# Mutational analysis of a nanobody designed against an Aedini cystatin

Target, a cystatin from Aedini mosquitoes (possibly a single domain of the protein): MDGQPITGGVHPTENLNAEHHDFIKAALNETGTHAGRKYKVLRSSQQVVAGMKYTFYIVFEDDESGQEYKITAWSRPWLQDKGEALKLTFDKHEPK

Starting nanobody (VHH): QVQLAESGGGLVQAGGSLRLSCAASGRTSSLYFMGWFRQAPGKERDFVAGITVNNGNTYYADSVKGRFTITRDNYKNTLYLQMDSLKPEDTAVYYCKGLLPLRSWVNLKNVWGQGTLVTVSS

Predicted complex (target, then binder):
């Protein structure tokens, strides 16, 4: 591993940027019901795998309940020609 | 726009080494990902190795892991592929690819070089 984090290690995502927000917005767009909603990211992490896997925990700013949602984004840019460059999930996050 | 120009291909015996270069020119600051793909006659273009520009993370196809090394010189905007322990199965046209965002980081534009031939004789 040439200066990269150990494969399988989960690390906090440093300073969210436009790329991270584009992944979140794309995940919301795939839901069909949350497209364009304003959100706040509570915490995020990333993991080096075959590619990069990001996890974001968000809340919607128009939802006073504070319901958290979990978004994952698995980025493998070299798979773009196969339509597999980005795999996204969106789920409610239930506290344990 | 971004243009990519490969060089360094040639004929080499099995077990030998070769270094490919891909010079990027134009609006290179927008590059998100650069990589090498290869196409043997009658086959699809397969991923070889790539690098994410913003964090330097590298990725390799299983068939080349441990034998090939990808690096990028940010000042020269040049991508390199050091190919060691070459096998006849590595014979292919090698293409440099760049990915840039169009309007967002989820809508990426491809840019390809013209290719450089690598022939590995047994």

The target site comprised an acidic helix bearing Glu19, Asp22 and Phe23, a loop presenting Pro77 and Trp78, the adjoining Gln80 and Asp81, and a stretch from Val48 to Tyr54. Residues are numbered sequentially along each chain, without an antibody numbering scheme. All structures and binding effects reported here came from computational prediction, and none was measured.

## 1. Variant N54L/N57Q/Y59D

In our computational screen, N54L/N57Q/Y59D was predicted to weaken binding greatly. No reliable complex emerged. In the binder's CDR2, Asn54 had hydrogen-bonded to target Glu19, Tyr59 had rested against target Gly51 and Trp78, and Asn57 had been peripheral. Leucine cannot form that bond and aspartate lacks a ring, so either loss could have contributed.

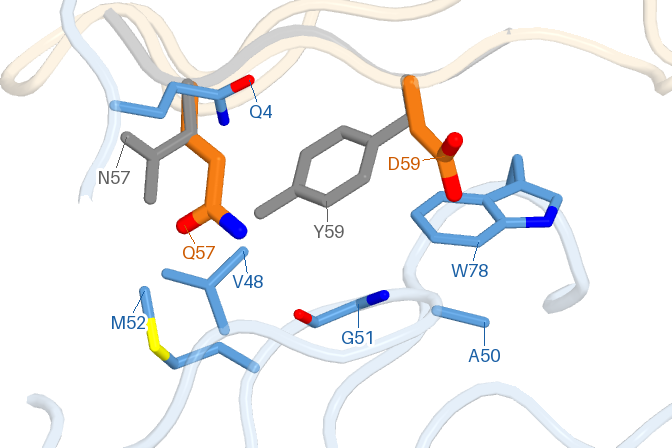
Y59D and N57Q, laid onto the earlier pose, near target Gln4, Val48, Gly51, Met52 and Trp78, with old side chains gray, new ones orange and target residues blue. These views use one predicted model apiece and draw its polar contacts as dashes; the text goes by what most predictions agree on, which may be fewer bonds.

## 2. Variant Y32V/Y59R/S104T

Y32V/Y59R/S104T, when placed in the running best, shifted predicted binding very unfavorably. The binder's position became uncertain. Its CDR1 Tyr32 had hydrogen-bonded to target Glu19 and Ser75 while lying against Glu19 and Pro77, whereas Ser104 only grazed target Asp22. Removing the rings at both 32 and 59 probably mattered more than the conservative threonine.

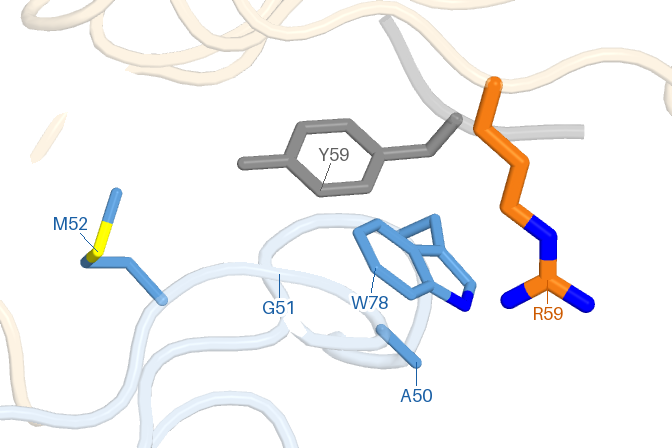
Y59R beside target Ala50, Gly51, Met52 and Trp78.

## 3. Variant Y32L/N57D/T58S

The binder with Y32L/N57D/T58S was predicted to underperform the running best by a wide margin. It had no dependable pose. Leucine offered neither the flat ring nor the hydroxyl of Tyr32. Serine could in principle have kept Thr58's hydrogen bonds to target Gln4, while Asp57 added charge at the interface margin, but these effects were not separated.

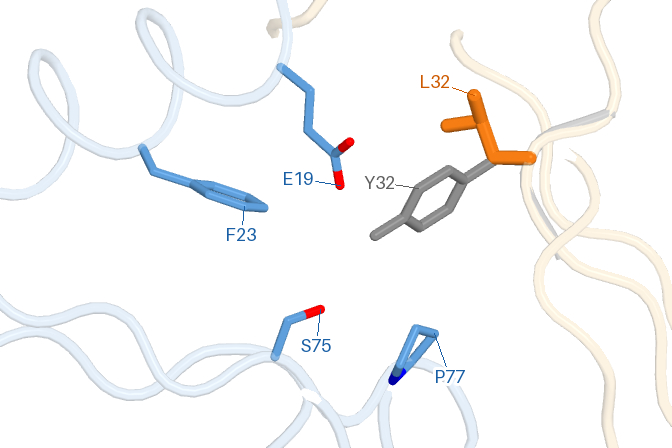
Y32L, laid onto the earlier pose, among target Glu19, Phe23, Ser75 and Pro77.

## 4. Variant F33A

For F33A, computed binding deteriorated sharply relative to the running best. The complex could no longer be modelled with confidence. Phe33 in CDR1 had covered target Pro77 and Trp78, and a methyl group cannot replace that surface. This single mutation implicated packing against the target loop as an anchor, although the ring may also have supported the binder's own loops.

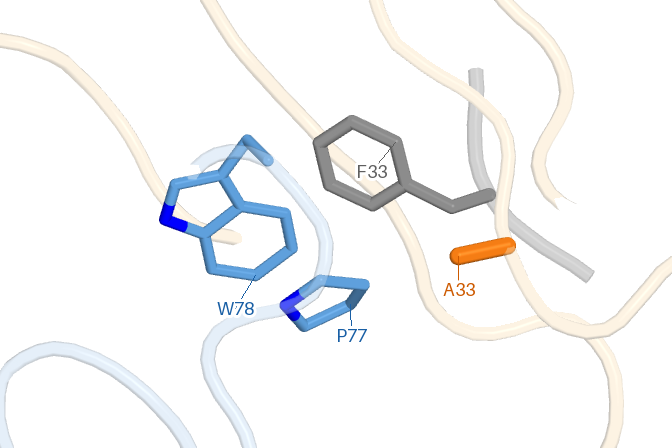
F33A next to target Pro77 and Trp78.

## 5. Variant Y32H/L108V

Y32H/L108V produced much weaker predicted binding. Again no pose was trustworthy. Histidine kept a ring at binder position 32, but perhaps one too short to span target Glu19 and Ser75. Leu108 in CDR3 had bonded to target Gln80 through its backbone, which a β-branched valine might have repositioned.

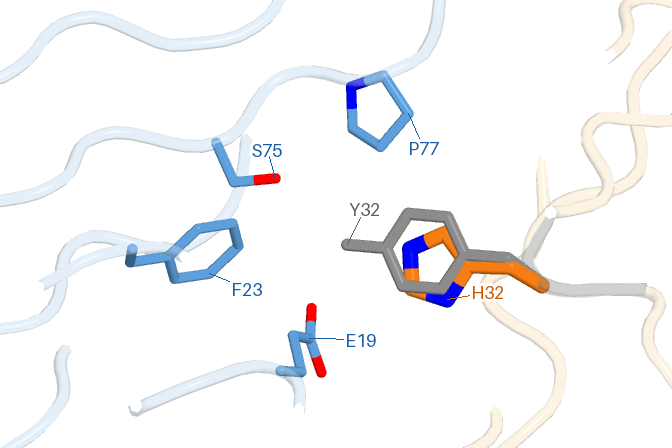
Y32H, laid onto the earlier pose, with target Glu19, Phe23, Ser75 and Pro77.

## 6. Variant N55D/Y59R

The screen predicted that N55D/Y59R would weaken binding severely. It yielded no convincing arrangement of the two proteins. Binder Asn55 had merely brushed target Met52, so the loss of Tyr59's flat face against target Gly51 and Trp78 was the more obvious suspect. An added negative charge facing this acidic site may also have hurt.

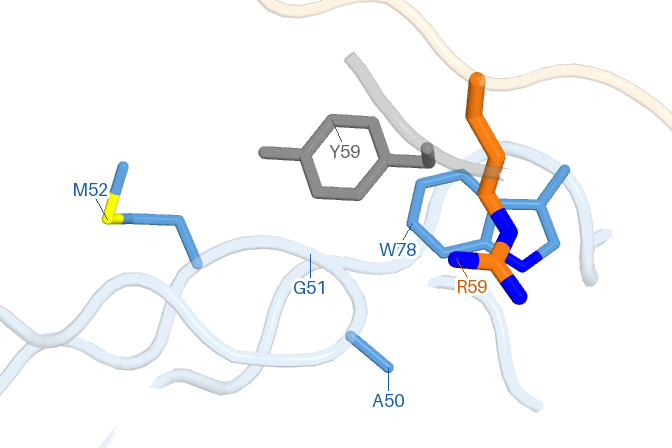
Y59R with target Ala50, Gly51, Met52 and Trp78.

## 7. Variant N110S

Placing N110S in the running best shifted modelled binding favorably, and the mutation was carried forward. CDR3 Asn110 had only skirted target Gln80 and Asp81, and serine likewise made little contact. However, binder Lys97, already salt-bridged to Asp81, gained a hydrogen bond to Gln80. The smaller side chain may have given the lysine room.

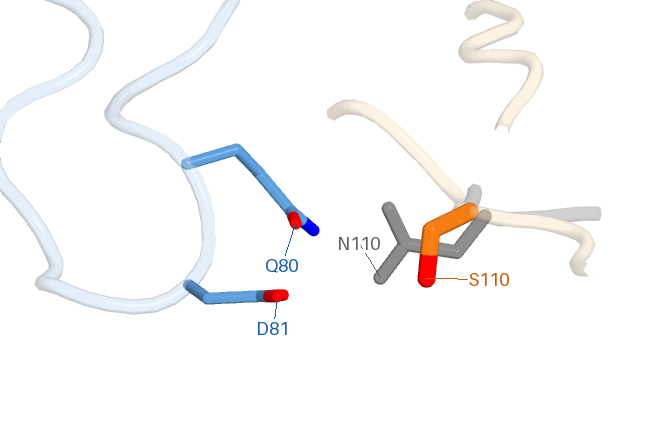
N110S beside target Gln80 and Asp81.

## 8. Variant S104P

The binder with S104P underperformed the running best in the prediction. Ser104, which by now lay against target Asp22, gave way to a proline without lasting contact. Neighboring Trp105 lost its backbone hydrogen bond to Asp22 and its packing on target Ala18, although binder Leu108 gained packing on target Gln80. Proline's constrained backbone probably distorted this part of CDR3.

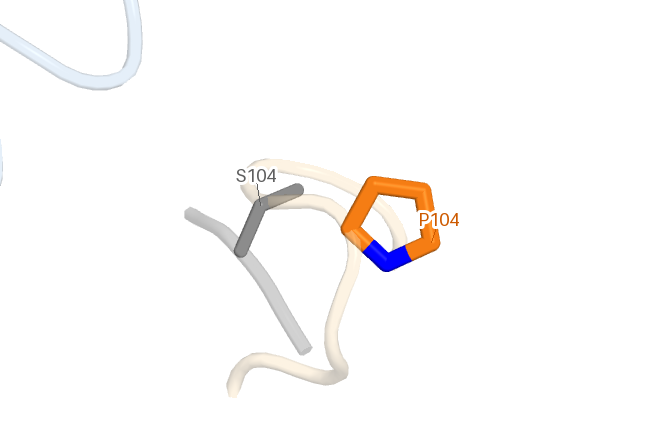
S104P, with the old binder laid onto the new pose and no target residue near enough to draw.

## 9. Variant N54R/N55Q/R103G

With N54R/N55Q/R103G, predicted binding improved, and this variant became the running best. Binder Asn54 and Asn55 had been making only marginal contact. Arg54 now lay against target Glu19, and Gln55 hydrogen-bonded to target Asn17, Glu19 and His20, suggesting that longer polar side chains reached the helix better. Position 103 made no stable contact before or after.

The pose also moved. Binder Tyr32 and Trp105 gained packing on target Phe23, while the Tyr32–Glu19 hydrogen bond, Phe33–Trp78 packing and Lys97–Asp81 salt bridge (binder residue first) were lost. No single mutation could be credited.

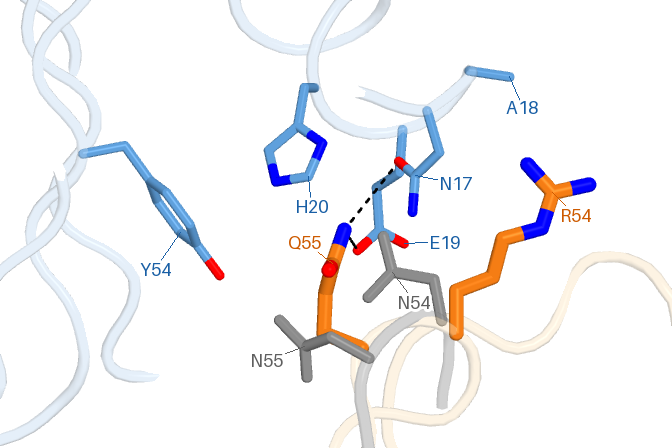
N55Q and N54R near target Asn17, Ala18, Glu19, His20 and Tyr54, with the old binder laid onto the new pose.

## 10. Variant Q55D/L99V/L108D

What Q55D/L99V/L108D produced was far weaker computed binding. No credible pose remained. Aspartates replaced binder Gln55, which had bonded to target Glu19, and Leu108, which sat by target Gln80 and thus near Asp81, so repulsion was plausible at both. Valine also shortened Leu99, which had contacted target Pro77 and Gln80.

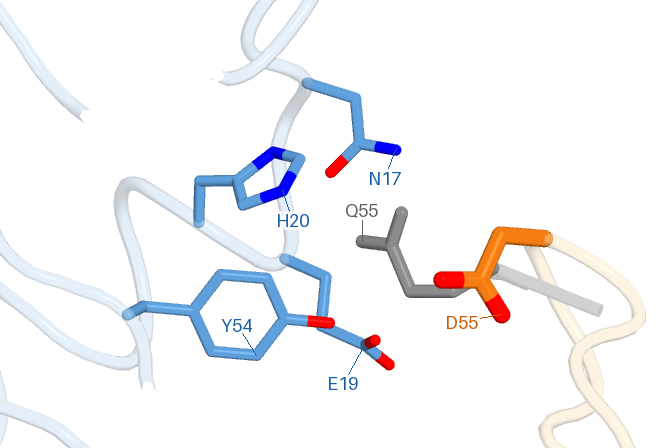
Q55D, laid onto the earlier pose, near target Asn17, Glu19, His20 and Tyr54.

## 11. Variant Y32D

In the screen, Y32D was predicted to weaken binding drastically. Tyr32 had packed against target Glu19, Phe23 and Pro77 and bonded to Ser75, whereas aspartate placed a like charge beside Glu19. The pose shifted, restoring some earlier contacts but detaching binder Arg54 and Gln55 from Glu19. Repulsion probably compounded the loss of the ring.

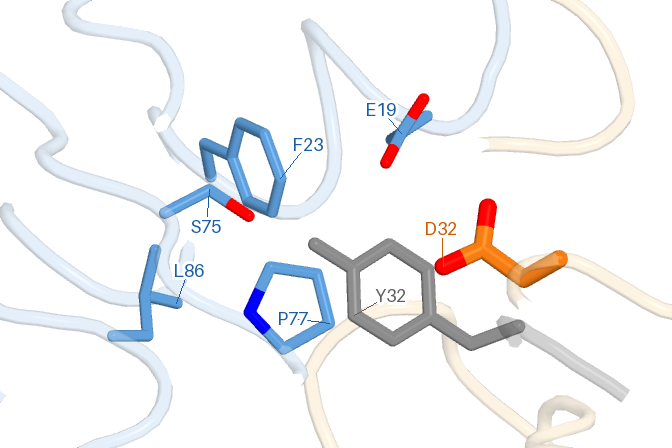
Y32D among target Glu19, Phe23, Ser75, Pro77 and Leu86.

## 12. Variant L100V/W105Y

L100V/W105Y, introduced into the running best, shifted predicted binding favorably, and both mutations were retained. Binder Trp105 had spread across target Glu19, Asp22, Phe23, Ala26 and Leu86. The smaller Tyr105 lay along Ala18, Glu19 and Asp22, with a backbone hydrogen bond to Asp22.

In the altered pose, binder Arg54 formed a salt bridge with Glu19 and Phe33 returned to target Trp78. Tyr32 bonded to Glu19 again, giving up target Ser75 and Phe23. Tyrosine may have let the whole binder seat better, although Val100, which like Leu100 made no persistent contact, could have acted indirectly.

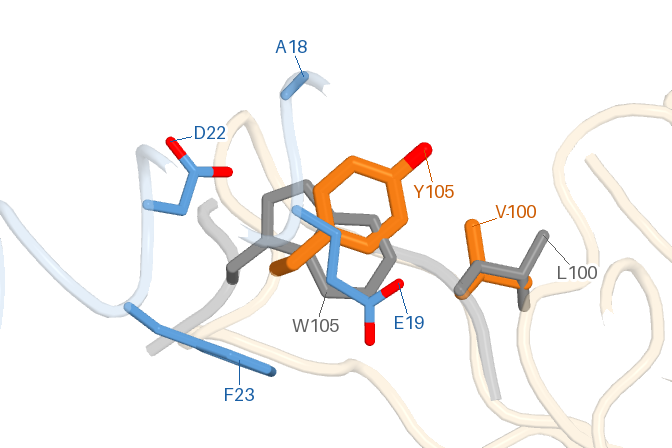
W105Y and L100V with target Ala18, Glu19, Asp22 and Phe23, the old binder being laid onto the new pose.

## 13. Variant S104K/S110N

The binder with S104K/S110N was predicted to fall far short of the running best. Lys104 leaned on target Asp22, which serine had scarcely reached, without forming a salt bridge. Asn110 kept the hydrogen bonds that Ser110 by then made to target Gln80 and Asp81. Elsewhere, binder Arg54 lost its bridge to target Glu19, Lys97 its bond to Gln80, and Val106 its packing on target Ala26. The local contacts did not explain so large a decline.

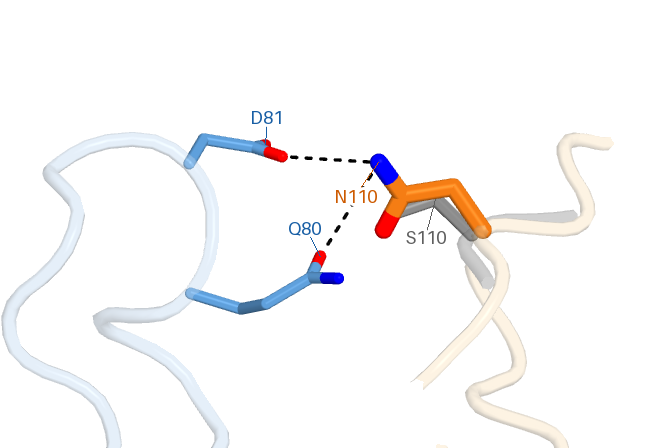
S110N beside target Gln80 and Asp81.

## 14. Variant Y105R

For Y105R, modelled binding deteriorated relative to the running best. Arginine kept the backbone bond to target Asp22 and added a salt bridge there. However, it lost tyrosine's packing on Ala18 and Asp22, and binder Arg54 lost its bridge to target Glu19. An aromatic face apparently suited this helix better than another positive charge.

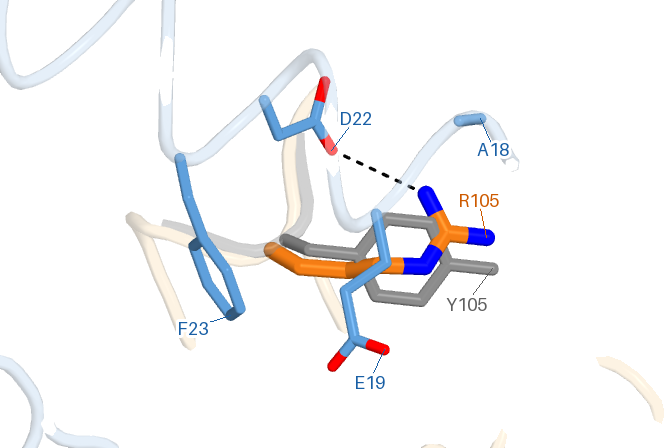
Y105R against target Ala18, Glu19, Asp22 and Phe23.

## 15. Variant N57L

N57L produced essentially unaltered predicted binding and was not kept. Asparagine had barely reached target Val48 and Met52, whereas leucine packed against Pro5 and Val48. Binder Tyr59 gained a hydrogen bond to the target Gly51 backbone, but framework Phe37 lost contact with target Trp78. The gains and the loss may have canceled.

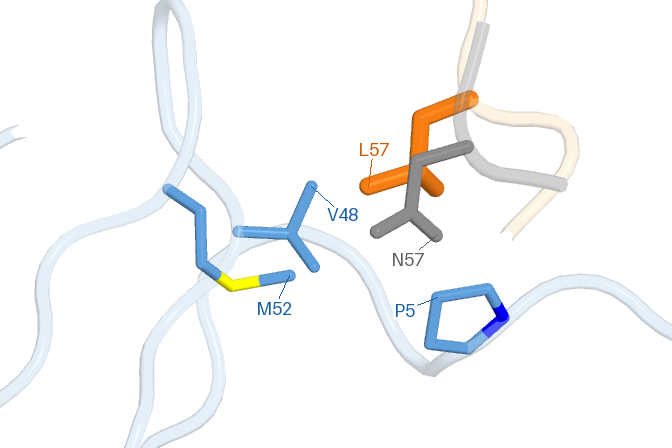
N57L near target Pro5, Val48 and Met52.

## 16. Variant Y32L/L99M

Our screen predicted that Y32L/L99M would weaken binding substantially. Binder Met99 preserved leucine's contacts with target Pro77 and Gln80, but Leu32 kept none of tyrosine's with Glu19 and Pro77. Binder Lys97 also disengaged from Gln80 and Asp81. The lost ring was a likely cause, consistent with earlier variants, though methionine may have disturbed the nearby lysine.

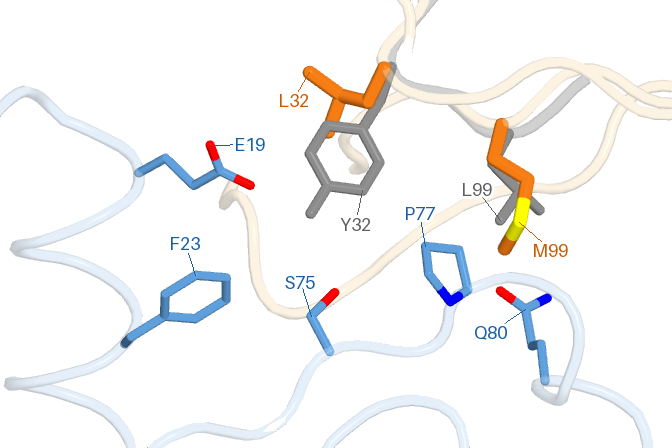
L99M and Y32L with target Glu19, Phe23, Ser75, Pro77 and Gln80.

## 17. Variant R54K/Q55R/S110N

R54K/Q55R/S110N, placed in the running best, shifted computed binding unfavorably. Binder Lys54 made no lasting contact, and Arg55 took over the salt bridge to target Glu19 while keeping Gln55's hydrogen bond to target Tyr54. Binder Asn110 still bonded to target Asp81, but both it and Lys97 lost Gln80. Relocating the bridge may not have compensated for that thinner network.

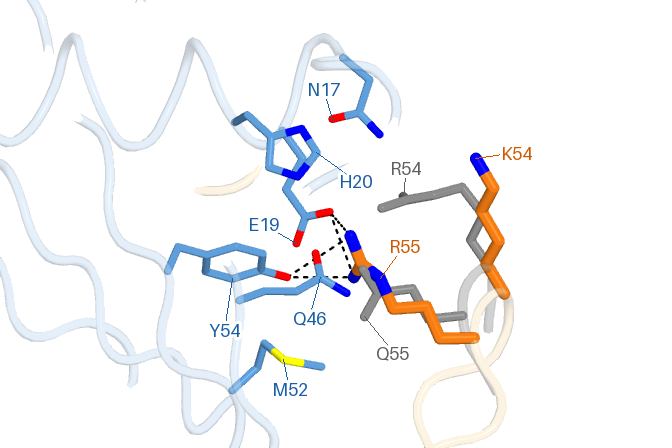
Q55R and R54K near target Asn17, Glu19, His20, Gln46, Met52 and Tyr54.

## 18. Variant Y32F/Y59S/K97S

The binder with Y32F/Y59S/K97S was predicted to underperform the running best. Phe32 retained packing on target Glu19 and Pro77 but could not hydrogen-bond. Ser59 touched target Trp78 but not Gly51, and Ser97 lost lysine's links to target Gln80 and Asp81. The decline was milder than with other replacements of Tyr32, suggesting that the ring supplied much of its value.

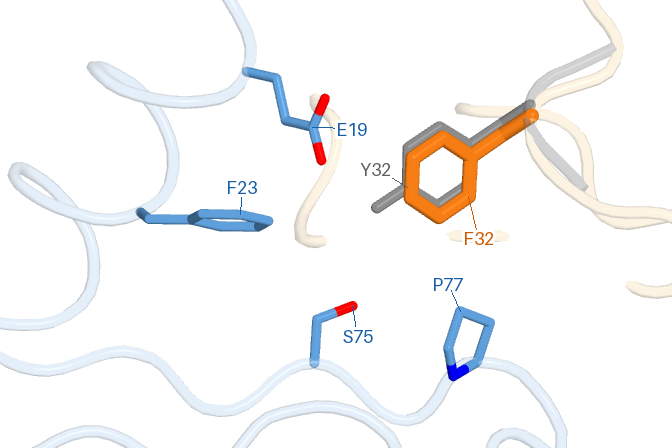
Y32F among target Glu19, Phe23, Ser75 and Pro77.

## 19. Variant Y59W/S110T

With Y59W/S110T, predicted binding persisted about unchanged, and the running best stood. Binder Trp59 kept tyrosine's packing on target Gly51 and Trp78, extended it to Ala50 and bonded to the Val49 backbone. Thr110 lost serine's hydrogen bonds to target Gln80 and Asp81, and binder Arg54, Gln55 and Lys97 each lost a polar contact. The broader ring may have offset these losses.

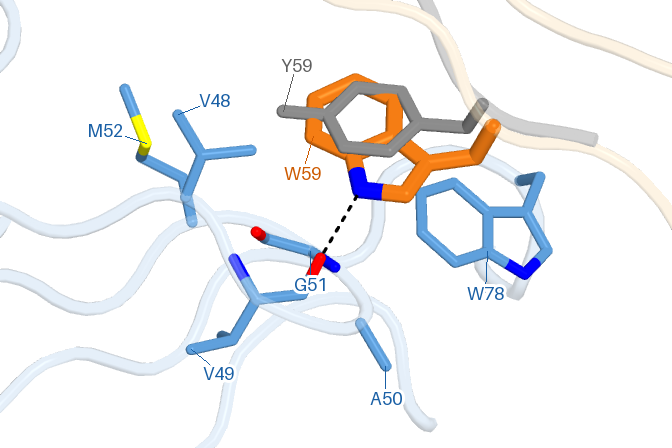
Y59W beside target Val48, Val49, Ala50, Gly51, Met52 and Trp78.

## The final design and the preferences of the target

The best design overall was variant 12, carrying N54R/N55Q/L100V/R103G/W105Y/N110S. It was predicted to bind far better than the starting nanobody, with moderate confidence in the modelled interface.

Final sequence: QVQLAESGGGLVQAGGSLRLSCAASGRTSSLYFMGWFRQAPGKERDFVAGITVRQGNTYYADSVKGRFTITRDNYKNTLYLQMDSLKPEDTAVYYCKGLVPLGSYVNLKSVWGQGTLVTVSS

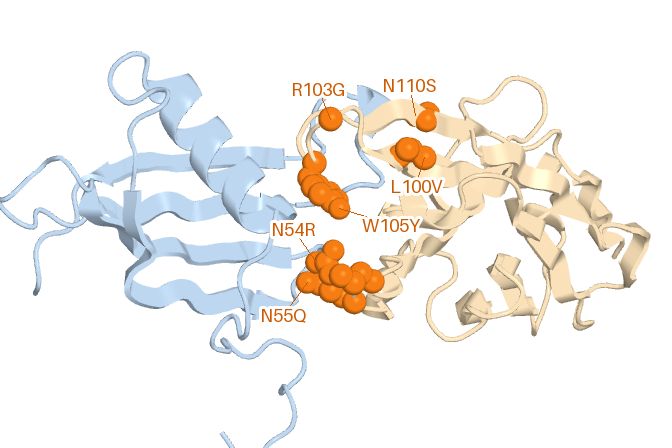
The final complex, with the target pale blue, the binder pale orange and side chains differing from the start shown as orange spheres.

The predictions favored an aromatic cradle for target Pro77 and Trp78, formed by binder Phe33, Tyr32, the unmutated framework residues Phe37 and Phe47, and tyrosine or possibly tryptophan at 59. Leu99 added nonpolar contact with Pro77.

Along the target's acidic helix, they favored tyrosines at binder positions 32 and 105, with arginine at 54 opposite Glu19 and glutamine beside it at 55. Binder Val106 covered the nonpolar patch of target Phe23, Ala26 and Leu86. At target Gln80 and Asp81, the preferred partners were binder Lys97, a small serine at 110 and the backbone of Leu108.

The predictions disfavored removing the rings at binder positions 32, 33 and 59, placing proline at 104, and bringing aspartate near the target's acidic residues, although much of this evidence came from combined mutations. Positive charge was no general remedy, since even a new salt bridge was predicted to weaken binding when it came at the expense of aromatic packing.